Designing a minibinder against a YlxR domain-containing protein

The site on this target, a YlxR domain-containing protein from Mycobacteriales, is crowded with arginines. Each carries a positive charge and several hydrogen-bond donors at the end of a long, flexible chain, and small nonpolar residues lie among them. A binder has to make a specific fit with this mobile surface while paying for the water it displaces from charged groups.

Target sequence: MAQHEFSAETRECTGQPVRTCVGCRKRALAADLLRVVAREVQPEGWAAVPDPRRRLPGRGAWLHPEPNCLSLAEKRRAFGRALRVSGTLDTAALDREIEQIS

Starting design, an 82-residue minibinder: NEEKTLKELEKYLENNPGINDEEELENIIDYYYYDLEDKYEKYLKSKSARRAMRKAKREMKKLYKKFKKRIKKRKKLKKKQQ

Co-folded model of the target and the binder:
């Protein structure tokens, strides 16, 4: 079994939020994940926008900032599903953000 | 097979007692739902596939309610310990 499991008491005592990576689906501290939001683009469609400071409004998706997790999320169409958008979803800004970190 | 997916989802939720956020609980359940939906999309969409998806959605709502209750109970106990 995966070794990401830990006691709920430890997390609640620290108050550290835990989220699930949409790529690998493993749980991690939100601090270790990149928040991603959807932004509507013209003339139509959506962009997956990195939100490293967690300031952008709306529903977020969480991702390990690693090429493998990005690839898994894209294969699973995880961003459109987690962000509740349909149609074309441009991930170029997210691709650039993760390339810069890697 | 929706039964396998439901069993895997329940096992995942039991093995992750640190889930204390209702939004995250919803997202996890959604991940399993979309995996099942993708499997049925690969095998002809039919009345039986639609029935299986409706059954899966009902069962996932039951799991959501069950684990949401556990989240609320645990938050209440934490408040008393403070």
């Amino acid at each position: 079994m995966a070794q990401h499991e830990f006691s709920a008491e430890t997390r609640e005592c620290t108050g550290q939020p835990v989220r699930t990576c949409v790529g690998c689906r493993k749980r991690a501290l939100a601090a270790d994940l990149l928040r991603v939001v959807a932004r509507e683009v013209q003339p139509e469609g959506w962009a997956a926008v990195p939100d490293p400071r967690r300031r952008l409004p709306g529903r977020g998706a969480w991702l390990h900032p690693e090429p493998n997790c990005l690839s898994l999320a894209e294969k699973r169409r995880a961003f459109g599903r987690a962000l509740r958008v349909s149609g074309t979803l441009d991930t170029a800004a997210l691709d650039r953000e993760i390339e810069q970190i890697s | 097979n929706e039964e396998k997916t439901l069993k895997e989802l329940e096992k995942y939720l039991e093995n992750n007692p640190g889930i204390n956020d209702e939004e995250e609980l919803e997202n996890i359940i959604d991940y399993y739902y979309y995996d099942l939906e993708d499997k049925y999309e690969k095998y002809l969409k039919s009345k039986s596939a639609r029935r299986a998806m409706r059954k899966a959605k009902r069962e996932m709502k039951k799991l959501y309610k069950k684990f949401k209750k556990r989240i609320k109970k645990r938050k209440k106990l934490k408040k008393k310990q403070q």

The starting design meets the target mainly through helix 2 and the loop before it. Each round edits the working design, meaning the best one so far, and is compared with it. All structures and binding outcomes here are computed, and none comes from an experiment.

Round 1. The binder with D35W is predicted to underperform the working design. Binder D35, on helix 2, forms a salt bridge with target R25, whereas the tryptophan variant cannot be placed reliably on the target. The edit removes a negative charge and adds a bulky ring, and either could be responsible. D35 stays.

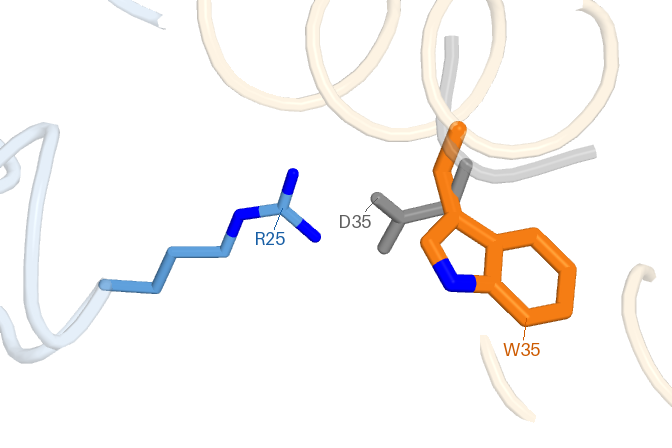
D35W is shown near target R25, laid onto the earlier design's pose, with the old side chain in gray, the new one in orange and target residues in blue. In every panel, a dashed line is a polar contact in that particular model; the text follows the consensus of the predictions, so the two can differ.

Round 2. For the edit Y12D, the computed standing is far above that of the working design. Binder Y12, on helix 1, only grazes target T20 and R27, while D12 forms a salt bridge with that arginine. The binder shifts on the target, so that its I28 rests against target R27 and its E24 gives up a salt bridge to the same residue. The gain plausibly comes from trading a poorly engaged ring for a charge pair, along with the new packing. Y12D is carried forward.

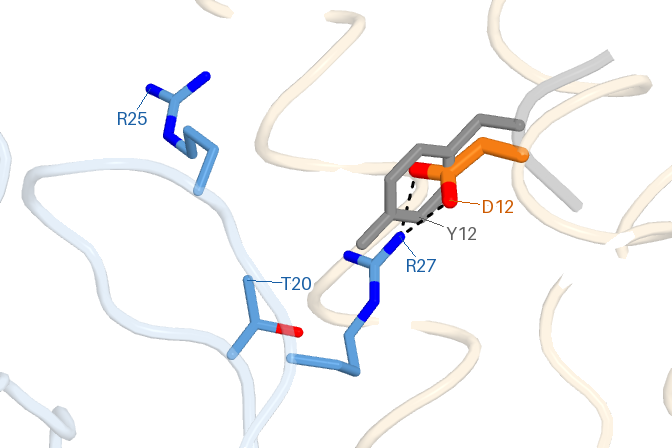
Y12D is shown with target T20, R25 and R27.

Round 3. The modelled interaction made by the D12E variant loses a great deal of strength against the working design. Binder E12 still pairs with target R27, but binder I28 no longer lies against that arginine, and binder Y31 gains a hydrogen bond to the backbone of target T20. Since the charge is unchanged, the extra methylene of glutamate may disturb the fit around target R27. D12 stays.

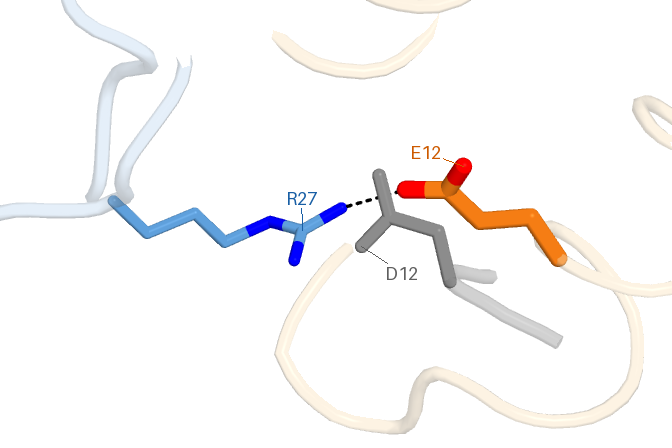
D12E is shown with target R27.

Round 4. E41A is worth a look, because it is predicted to impair binding to the target. Binder E41, in the loop after helix 2, forms a salt bridge with target R77, and alanine makes no lasting contact in its place. This suggests that a charge pair contributes even beyond the end of the main binding helix. E41 stays.

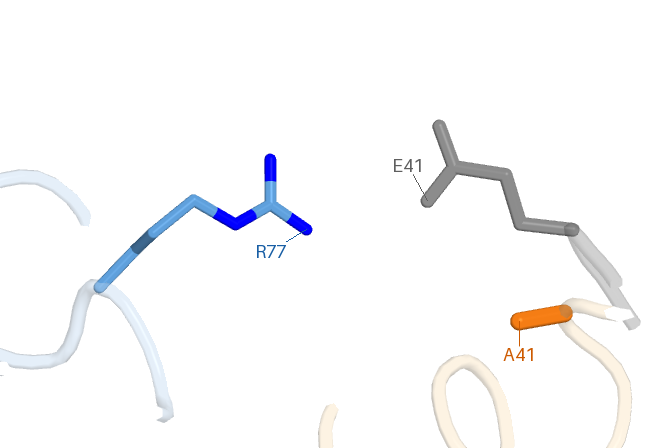
E41A is shown with target R77.

Round 5. What D12E/L77K produces is weaker predicted binding than the working design has. This time binder E12 holds no stable contact, so the salt bridge to target R27 is lost along with the packing of binder I28. Binder position 77, on helix 3, has no regular partner as either leucine or lysine. Binder E23 gains contacts with target R19 and W62, without making up the difference. Round 3 makes D12E the likely cause, and neither edit is kept.

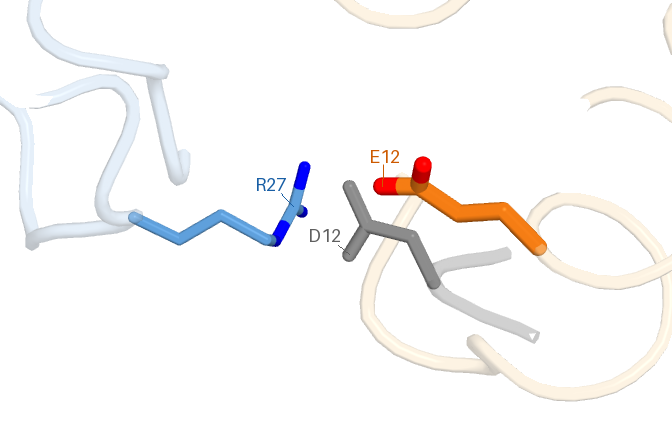
The D12E edit of this pair is shown with target R27.

Round 6. The binder with D35W, now made alongside D12, is predicted to underperform the working design by a wide margin. The edit again removes the aspartate that pairs with target R25, and again no dependable bound arrangement emerges. The added salt bridge from helix 1 apparently cannot compensate for this change on helix 2. D35 stays.

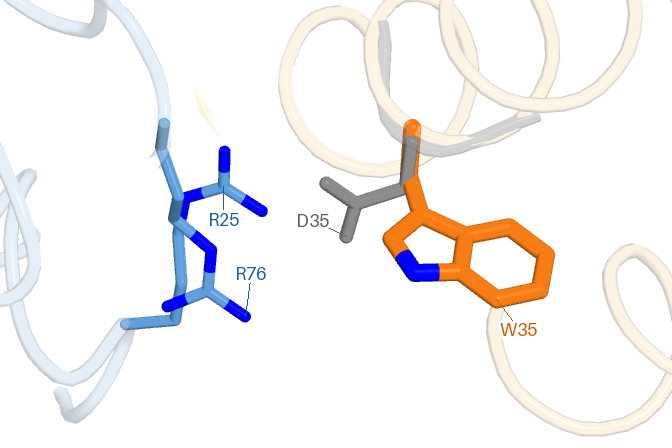
D35W is laid onto the earlier design's pose, beside target R25 and R76.

Round 7. For the edit E24K, the computed standing is far below that of the working design. Binder E24, on helix 2, lies against target R19 and hydrogen-bonds to target T20, including its backbone. With lysine, the position of the binder becomes uncertain. Lysine cannot accept hydrogen bonds as a carboxylate does, and its positive charge is probably unwelcome among the arginines. E24 stays.

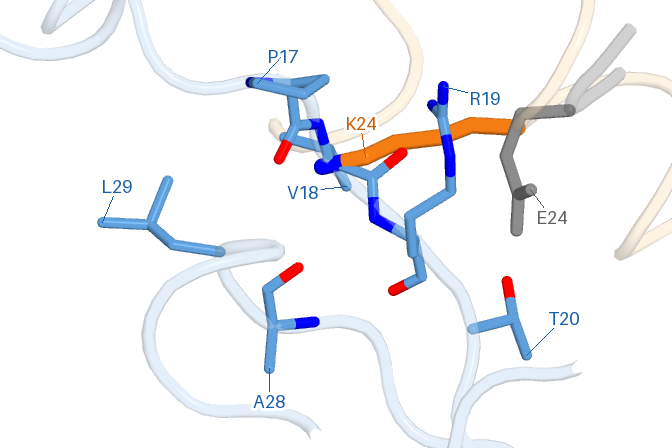
E24K is laid onto the earlier design's pose, near target P17, V18, R19 and T20.

Round 8. The modelled interaction made by the Y34F/K57R variant gains strength over the working design. Binder Y34, on helix 2, rests against target R81. F34 keeps that contact, also reaches target A82, and makes a backbone hydrogen bond to target R81. Binder position 57, on helix 3, makes no persistent contact before or after. Elsewhere, binder E23 gains packing and a salt bridge with target R19 and a hydrogen bond to target W62. Losing the hydroxyl may let the ring settle more closely, but neither edit is tested alone, so the credit belongs to the pair. Both are carried forward.

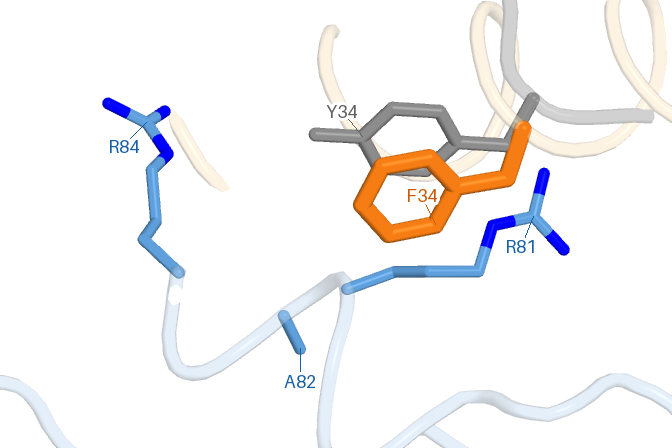
Y34F is shown with target R81, A82 and R84.

Round 9. N20L is worth a look, because it is predicted to improve binding to the target. Binder N20, in the loop before helix 2, lies against target R11, which leucine only brushes. The new contacts come from its neighbours: binder G18 makes a backbone hydrogen bond to target R11, and binder I19 meets target V18. The benefit therefore seems indirect, perhaps through a change in how the loop sits. N20L is carried forward.

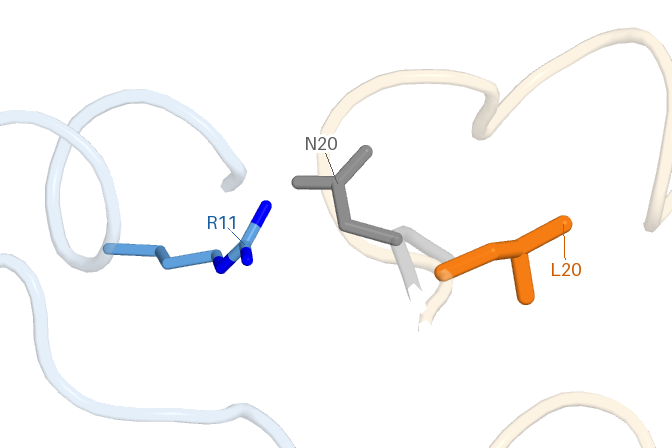
N20L is shown with target R11.

Round 10. What E24Y produces is much weaker predicted binding. In the current working design, binder E24 packs against target R19 and T20, hydrogen-bonds to that threonine and its backbone, and once more pairs with target R27. Tyrosine lies against target V18, R19 and R27 but makes none of those polar contacts. Binder G18 also loses its bond to target R11, and binder I28 its packing with target R27. A ring appears to be a poor substitute for the carboxylate here, and E24 stays.

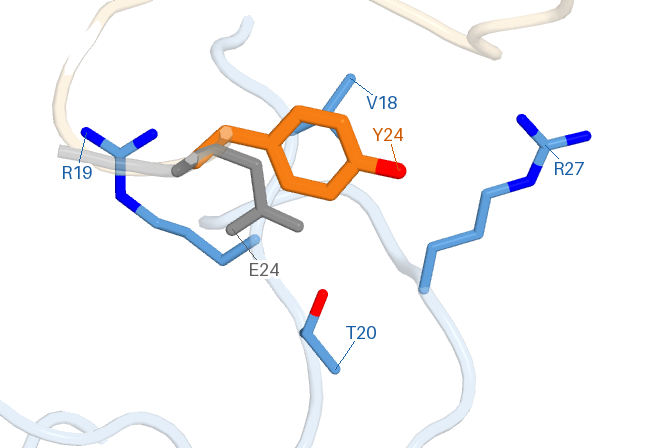
E24Y is shown with target V18, R19, T20 and R27.

Round 11. For the edits E24A/Y31F, the computed standing is below that of the working design. Binder A24 only skims target V18 and R19, without the hydrogen bonds or salt bridge of glutamate. On helix 2, binder F31 keeps the tyrosine's packing with target T20 and V22 but loses both packing and a backbone hydrogen bond with target R25. Binder D38 picks up a salt bridge to target R25, while binder D35 loses one to target R76. Both edits remove contacts, so their shares of the loss cannot be separated. Neither is kept.

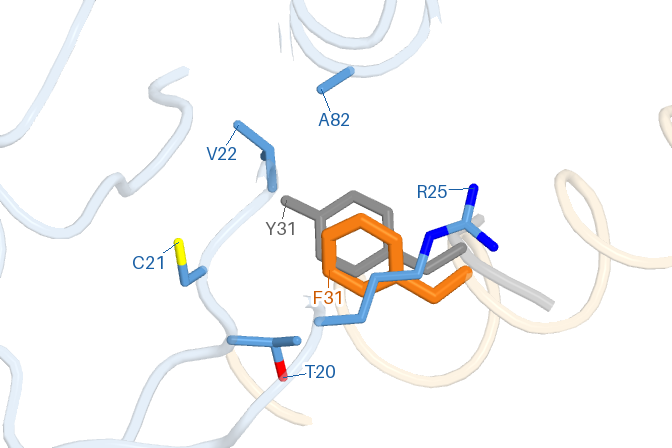
Y31F is shown with target T20, C21, V22, R25 and A82.

Round 12. The modelled interaction made by the I19Y variant keeps about the strength of the working design. Binder I19 nestles against target F6, A8, R11 and V18, of which tyrosine retains F6 and V18. The bond from binder G18 to target R11 and the salt bridge from binder E41 to target R77 also disappear. The contacts do not explain why these losses cost so little. With no clear gain, I19 stays.

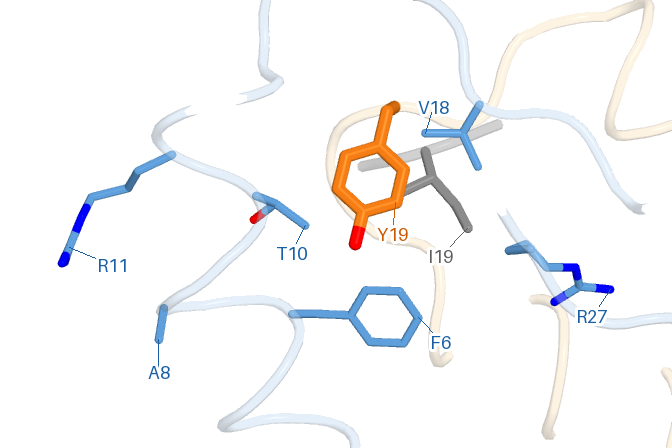
I19Y is shown with nearby target residues, including F6, A8, R11 and V18.

Round 13. G18D/I19V is worth a look, because it hardly moves predicted binding to the target. Binder D18 finds no stable partner and lacks the backbone hydrogen bond that glycine makes to target R11. The smaller binder V19 reaches only target V18. Taken with round 12, this suggests that the loop tolerates some variation, and that an added acid need not help when it goes unpaired. Neither edit is kept.

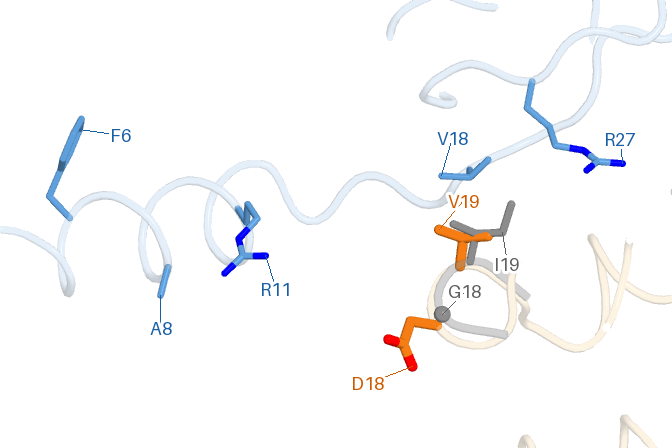
G18D and I19V are shown with target F6, A8, R11, V18 and R27.

Round 14. What E24R/E41I produces is much weaker predicted binding. The edits remove the binder carboxylate at 24 that engages target T20 and R27, and the one at 41 that pairs with target R77. No trustworthy placement is found for the variant. Replacing either glutamate alone is unfavourable in earlier rounds, so both edits may contribute, and the new arginine probably adds repulsion. Neither is kept.

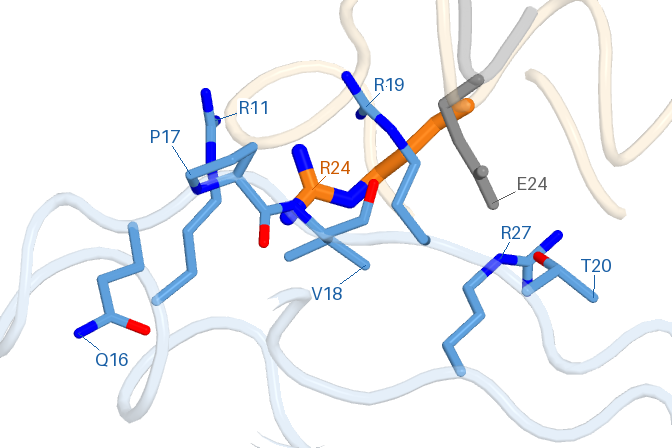
E24R is laid onto the earlier design's pose, near target V18, R19, T20 and R27.

Round 15. The binder with Y31L is predicted to underperform the working design. Leucine still lies against target T20 and R25, but it lacks the tyrosine's contact with target V22 and its backbone hydrogen bond to target R25. A new salt bridge from binder E26 to target R84 does not offset the change. The shorter side chain probably covers this patch less fully, and Y31 stays.

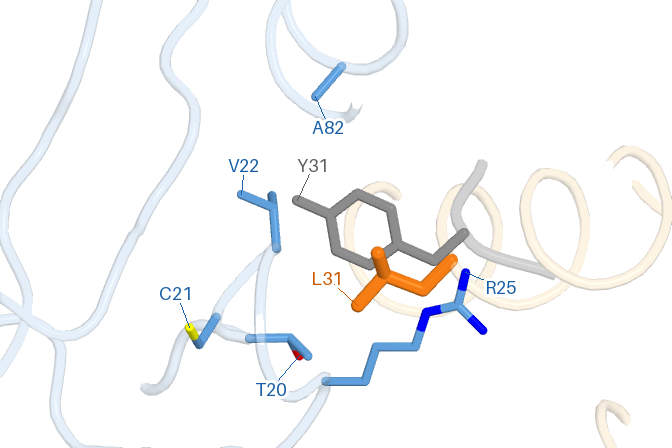
Y31L is shown with target T20, C21, V22, R25 and A82.

Round 16. For the edit F34R, the computed standing is far below that of the working design. Binder R34 still touches target R81, but it brings like charges together and loses the phenylalanine's backbone hydrogen bond and its contact with target A82. The binder shifts, bringing its R57 close to target R81 too, and its E23 loses hold of target R19 and W62. New contacts from binder L20 to target V18 and binder N27 to target R59 do not rescue it. Charge repulsion is the likely cause, and F34 stays.

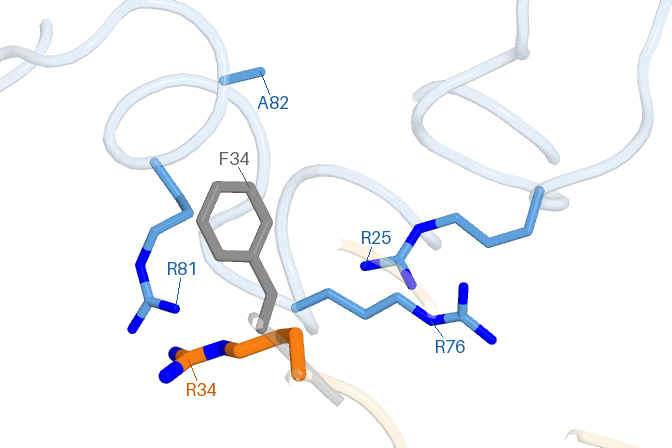
F34R is shown with target R25, R76, R81 and A82.

The best design overall is the one from round 9. It carries Y12D/N20L/Y34F/K57R, has a confidently modelled interface, and is predicted to bind far better than the starting design.

Final sequence: NEEKTLKELEKDLENNPGILDEEELENIIDYYYFDLEDKYEKYLKSKSARRAMRKARREMKKLYKKFKKRIKKRKKLKKKQQ

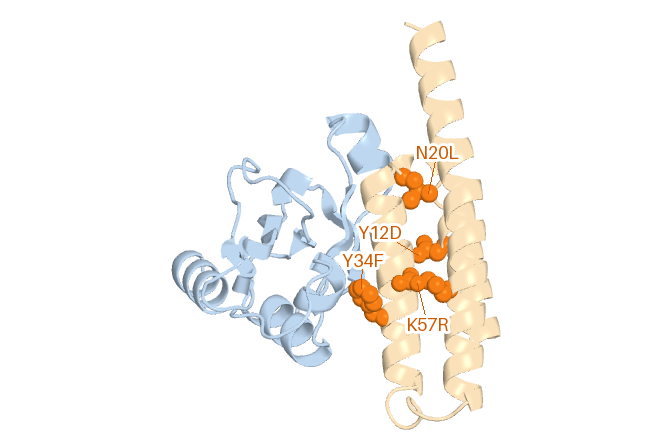
The whole final complex is shown with the target in pale blue, the binder in pale orange and the side chains that differ from the start as orange spheres.

Against this target, the predictions favor an acidic binder face whose carboxylates reach particular arginines. Binder D12 pairs with target R27, and aspartate suits that position much better than glutamate. Binder E24 engages target R19, T20 and R27, and every variant replacing it fares worse. Acids are also favored at binder D35, facing target R25 and R76, and at binder E41, facing target R77. Binder D21, E23, E26, D30, E37 and D38 add salt bridges across target R19, R59, R81 and R84, though no edit tests them directly.

Among these charges, the predictions favor aromatic packing: tyrosine at binder 31 against target T20, V22 and R25, and phenylalanine at binder 34, introduced together with K57R, against target R81 and A82. In the binder loop before helix 2, leucine is preferred to asparagine at 20, while 19 tolerates several side chains that reach target V18. The changes to avoid are positive charge at binder 24 or 34, a bulky ring in place of the acid at 24 or 35, a longer acid at 12, leucine at 31, and loss of the acid at 41.